The target was a transcriptional repressor from Actinomycetes, or possibly one domain of it. Its binding site was a largely helical surface edged by loops and rich in polar and charged side chains.

Target sequence: MVSTDWKTDLRQRGYRLTPQRQLVLEAVETLEHATPDDILGEVRRTASGVNISTVYRTLELLEELGLVSHAHLGHGAPTYHLADRHHHLHLVCRDCGEVIEADVAVAAEFTAKLRADFGFETDMKHFAIFGRCERCGKEAPSSAGPAASAPGDPGARDT

Starting sequence of the 81-residue minibinder: PSEIERRMARIRRALREGKEDPDRYKLEVKYLARLGNEEAREILEIFEEGNRRFARAESADDEEEEIERLRRRLQRYARNR

At the outset, binder helix 2 lay against target Tyr56 and Glu60, helix 3 against target Tyr15 and Arg57, and helix 4 against target Thr18, Arg21 and Thr54. All structures and outcomes were computed, and none was confirmed by experiment. Each candidate was compared with the baseline, the best design up to that point.

## Candidate 1: I67N

Against the starting baseline, I67N won on predicted affinity. In helix 4, isoleucine had simply rested against target Ser53 and Thr54. Asparagine hydrogen-bonded to target Thr54 and Arg57, which probably suited this polar patch better. The swap was kept.

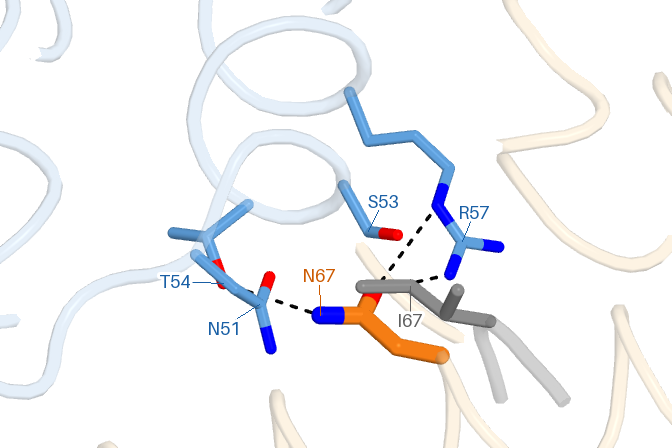
I67N, with the old side chain in gray, the new in orange, and target Asn51, Ser53, Thr54 and Arg57 in blue. These views use one predicted model apiece and draw its polar contacts as dashes; the text counts only contacts that most of the models share.

## Candidate 2: F54N

Benchmarked against the baseline, F54N ranked far lower for predicted binding. The phenylalanine in helix 3 had covered target Thr54, Arg57 and Thr58. With asparagine, the binder could not be placed reliably, suggesting that the ring anchored it.

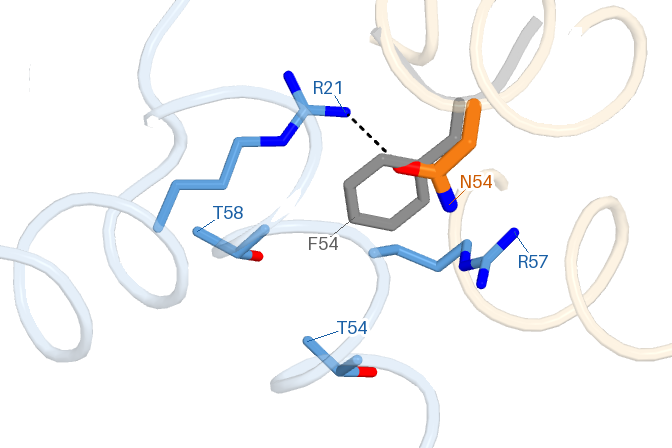
F54N beside target Arg21, Thr54, Arg57 and Thr58.

## Candidate 3: D21L, A60S, E63Q

With D21L, A60S and E63Q, the binder was predicted to bind far more weakly. Binder Asp21 had hydrogen-bonded to target Ser53, Ala60 had touched target Gln20, and Glu63 had paired with target Arg21. No dependable complex emerged, and no single swap could be blamed.

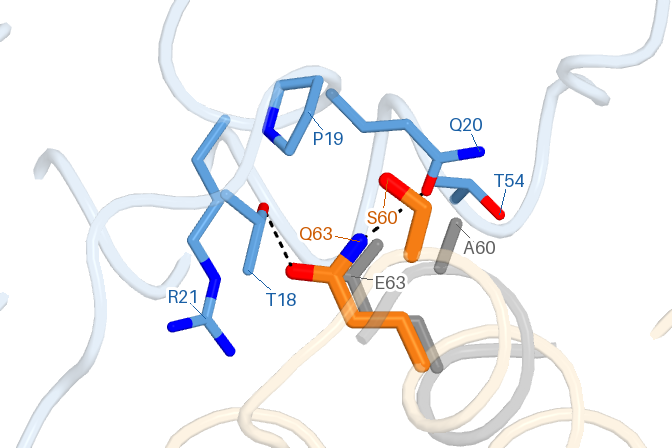
E63Q and A60S near target Thr18, Gln20 and Arg21.

## Candidate 4: S59A, E63Y, N67Y

Versus the baseline, the S59A, E63Y and N67Y variant was modelled as a far weaker binder. Binder Ser59 had only grazed target Thr18, but both tyrosines replaced residues with well-defined polar partners. Their bulk may have interfered, though the placement was too uncertain to tell.

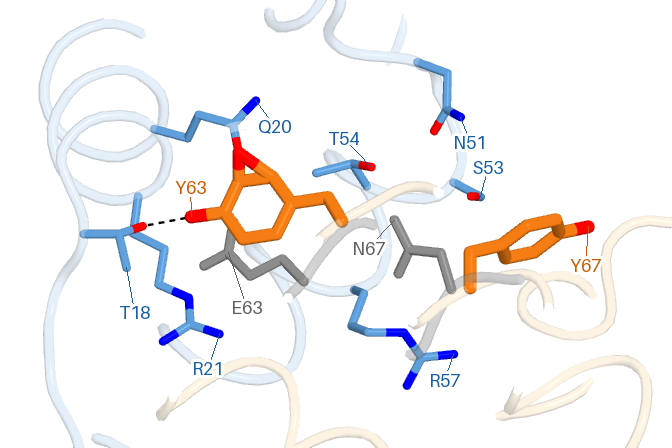
E63Y and N67Y with target Thr18, Arg21, Thr54 and Arg57.

## Candidate 5: A55P

A55P appeared to compromise predicted binding. Proline kept alanine's contact with target Tyr15 and added target Leu61 and Arg16, but binder Asp23, Asn51 and Asn67 each lost a contact with target Arg57. Its rigid ring may have distorted helix 3.

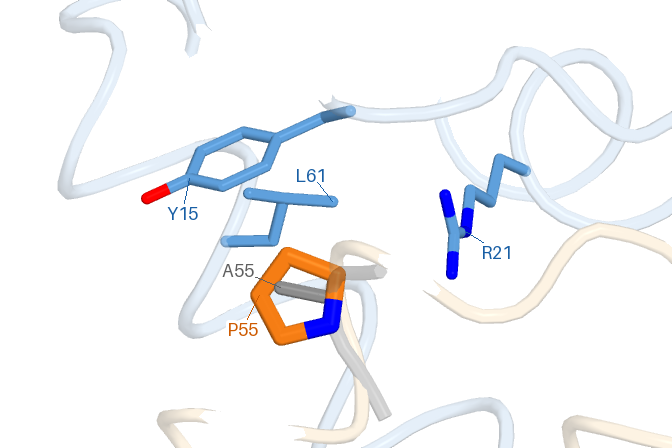
A55P beside target Tyr15, Arg21 and Leu61.

## Candidate 6: A55V, R56K, L70I

Together, A55V, R56K and L70I left predicted affinity about unchanged. Valine still met target Tyr15, lysine stayed at the margin, and isoleucine still lay against target Arg57. These conservative swaps were not carried forward.

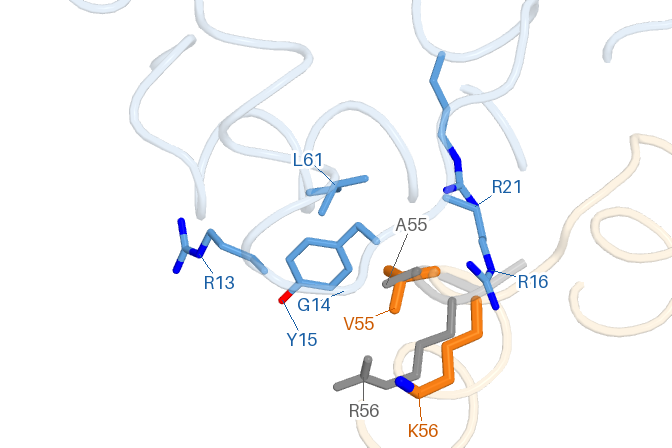
A55V and R56K near target Tyr15, Arg16 and Arg21.

## Candidate 7: E63I

Against the baseline, E63I lost on predicted affinity. The glutamate in helix 4 had made a hydrogen bond to target Thr18 and a salt bridge to target Arg21. Isoleucine could form neither and scarcely reached the surface, which likely explained the decline.

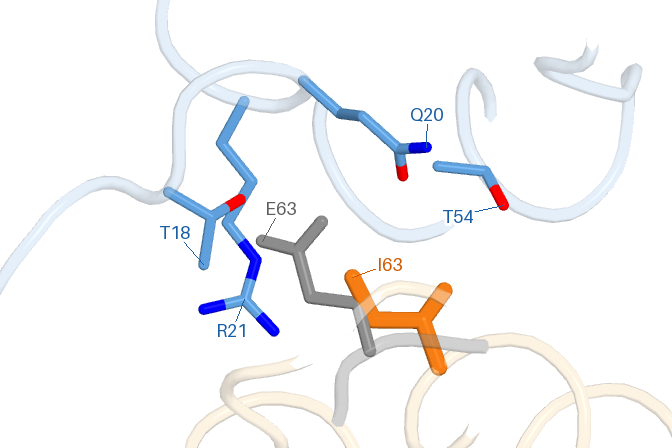
E63I with target Thr18, Gln20, Arg21 and Thr54.

## Candidate 8: R24W

R24W ranked below the baseline for predicted binding. From helix 2, arginine had paired with target Asp37 and leaned on target Tyr56. Tryptophan found no lasting partner, so its bulk apparently could not replace arginine's combination of reach, packing and charge.

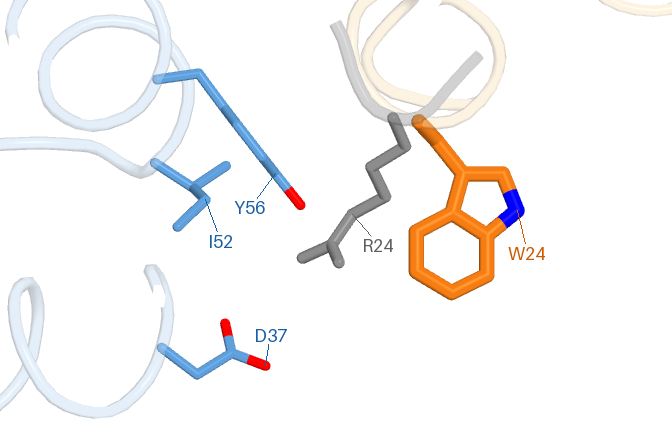
R24W near target Asp37, Ile52 and Tyr56.

## Candidate 9: E58D

The E58D binder was expected to bind about as strongly as the baseline. The shorter acid preserved this loop position's packing and salt bridge with target Arg16, so either length seemed adequate. Glutamate stayed.

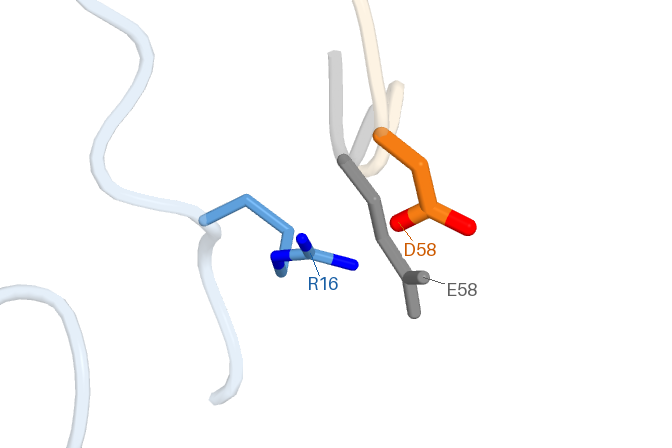
E58D beside target Arg16.

## Candidate 10: F54R

Versus the baseline, F54R gave a much weaker predicted binder, with no trustworthy bound arrangement. Arginine may have been repelled by target Arg57, but neutral asparagine had also fared badly, making loss of the ring's packing the simpler explanation.

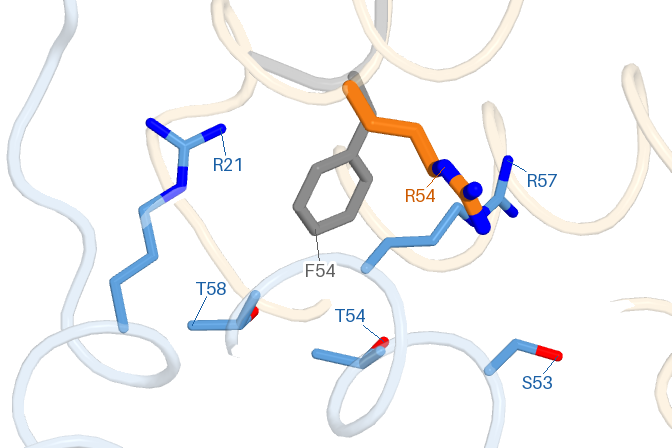
F54R laid onto the earlier design's pose, with target Arg21, Thr54, Arg57 and Thr58.

## Candidate 11: R56F

R56F appeared neutral in the prediction. The arginine in helix 3 had only brushed target Gly14, whereas phenylalanine settled against target Tyr15. This peripheral contact seemed to add little, and the swap was dropped.

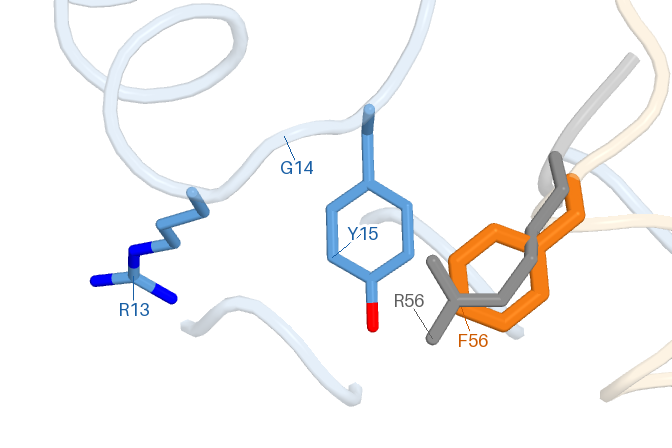
R56F near target Arg13, Gly14 and Tyr15.

## Candidate 12: E66D

E66D raised predicted affinity. The glutamate in helix 4 had hardly engaged target Arg57, while aspartate made a salt bridge and a backbone hydrogen bond with it. Binder Asp23 lost its own bridge to that arginine, but the shorter acid was perhaps better placed to serve it. This became the baseline.

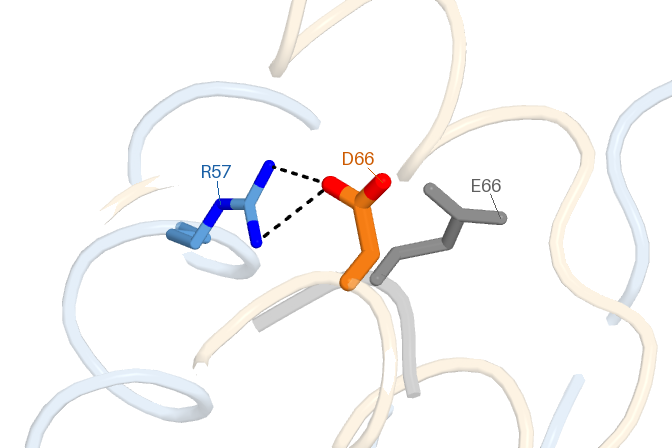
E66D beside target Arg57.

## Candidate 13: K26H

Against that baseline, K26H won on predicted affinity and was kept. In helix 2, lysine's salt bridge with target Glu60 gave way to histidine packing, and binder Asn51 gained a hydrogen bond to target Arg57. The contacts did not fully explain why this trade helped.

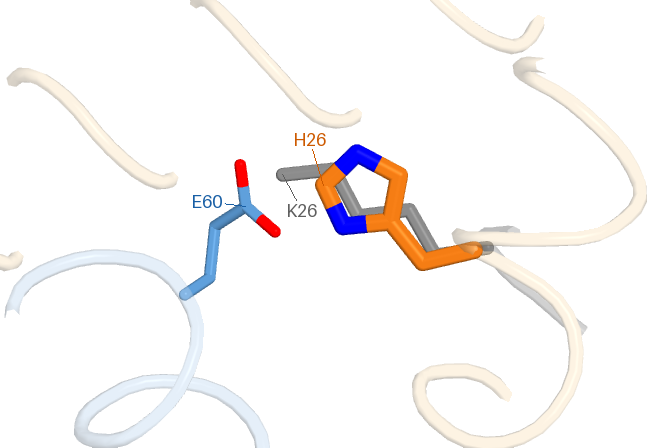
K26H beside target Glu60.

## Candidate 14: G50E

G50E ranked about level with the baseline for predicted binding. This helix 3 position bonded to target Arg57 through the backbone, as either residue could. Binder Arg24 lost its salt bridge to target Asp37 without evident cost. Glycine stayed.

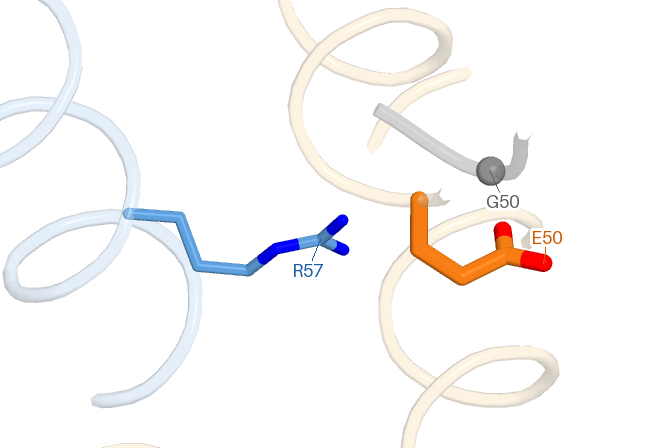
G50E beside target Arg57.

## Candidate 15: D21S, L27Y, L70Q

With D21S, L27Y and L70Q, the binder was predicted to bind more strongly. Serine retained a hydrogen bond to target Ser53, which binder Asp23 now also engaged. Tyrosine exchanged leucine's contacts with target His70 and Pro78 for packing and a hydrogen bond at target His72, and glutamine remained against target Arg57. All three were kept, though their contributions could not be separated.

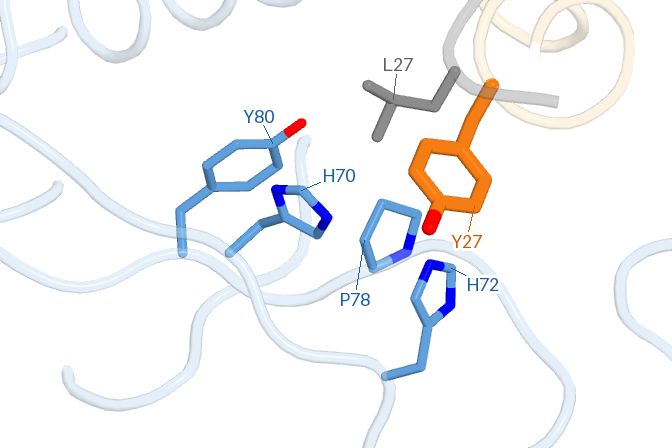
L27Y with target His70, His72, Pro78 and Tyr80.

## Candidate 16: E63Y, D66S, Q70E

Versus the baseline, the E63Y, D66S and Q70E variant was modelled as the weaker binder. Tyrosine and serine offered hydrogen bonds in place of salt bridges to target Arg21 and Arg57, and packing at target Tyr15 and Arg16 was lost. A new bridge from binder Glu70 to target Arg57 apparently did not compensate.

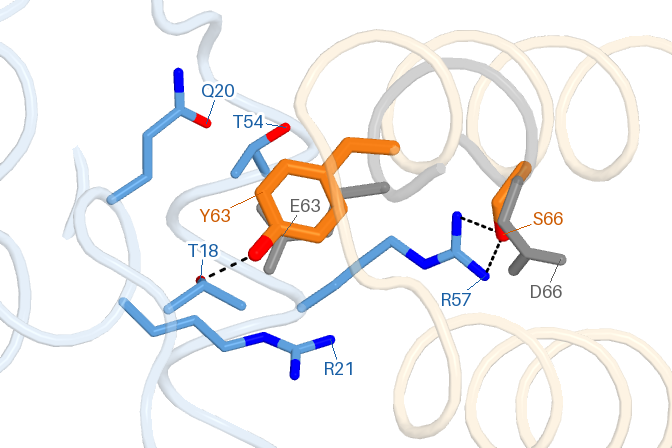
E63Y and D66S with target Thr18, Arg21 and Arg57.

## Candidate 17: E63R

E63R appeared to weaken computed binding. Arginine hydrogen-bonded to target Gln20 but put a positive charge beside target Arg21. As with isoleucine, losing the acid's interactions was the likely cause, here perhaps compounded by repulsion.

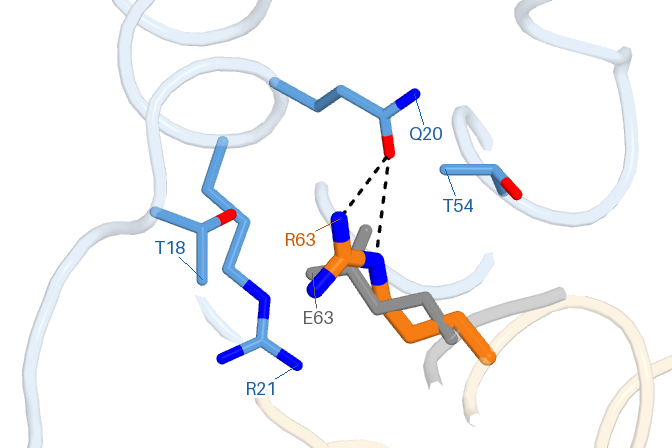
E63R near target Thr18, Gln20 and Arg21.

## Candidate 18: D23E

D23E kept predicted affinity about the same. The longer acid in helix 2 retained contacts with target Ser53, Tyr56 and Arg57 and added a salt bridge to the last. That bridge may have been redundant alongside binder Asp66, and the swap was not adopted.

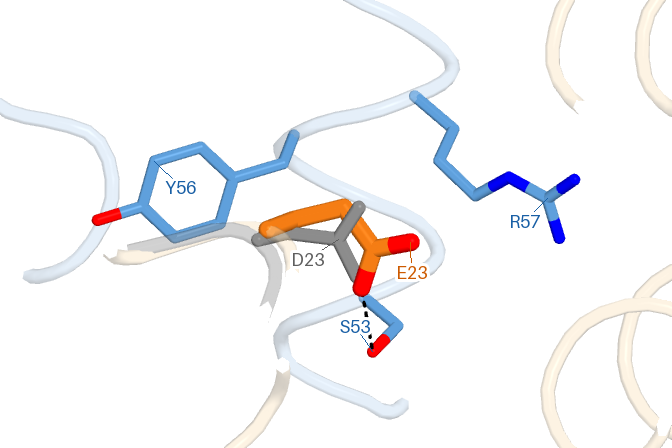
D23E with target Ser53, Tyr56 and Arg57.

## Candidate 19: S21K

Against the baseline, S21K lost on predicted affinity. Lysine lay against target Ile52 but gave up the hydrogen bond to target Ser53. Both aspartate and serine had made that bond, suggesting that this loop position suited a short polar residue.

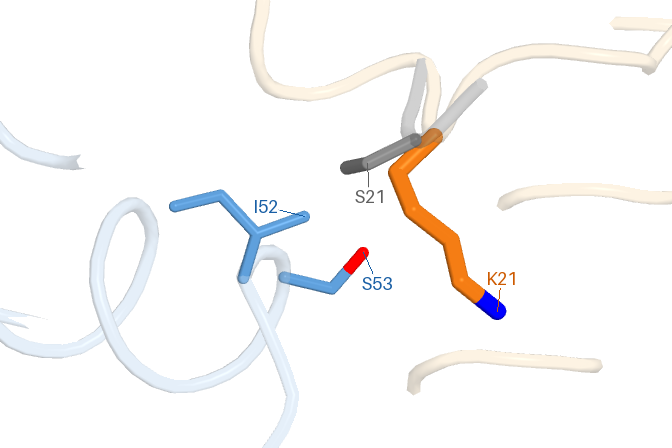
S21K beside target Ile52 and Ser53.

## The resulting design

Candidate 15 was the best overall, with predicted binding far better than at the start. It carried D21S, K26H, L27Y, E66D, I67N and L70Q.

Final sequence: PSEIERRMARIRRALREGKESPDRYHYEVKYLARLGNEEAREILEIFEEGNRRFARAESADDEEEDNERQRRRLQRYARNR

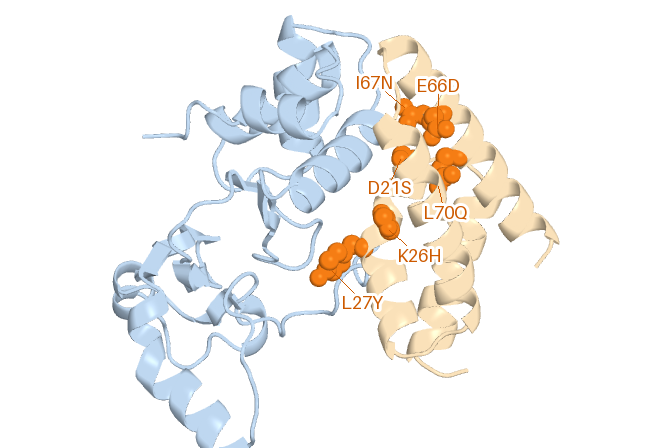
The final complex, with the target in pale blue, the binder in pale orange and side chains changed from the start as orange spheres.

The predictions favored a binder that surrounded target Thr54 and Arg57 with an aromatic ring, Phe54, and short polar side chains, Asp66 and Asn67. They also favored an acid at binder position 63 facing target Thr18 and Arg21, and a small hydrogen-bonding residue at 21 facing target Ser53. On binder helix 2 they preferred Arg24 and His26, while Tyr27 was supported only as part of a group.

The swaps to avoid, by the same predictions, were those that removed the binder's ring at 54 or acid at 63, or introduced proline at 55, tryptophan at 24 or lysine at 21. Binder positions 23, 50, 56 and 58 tolerated the swaps tried, and an extra salt bridge did not by itself ensure stronger predicted binding.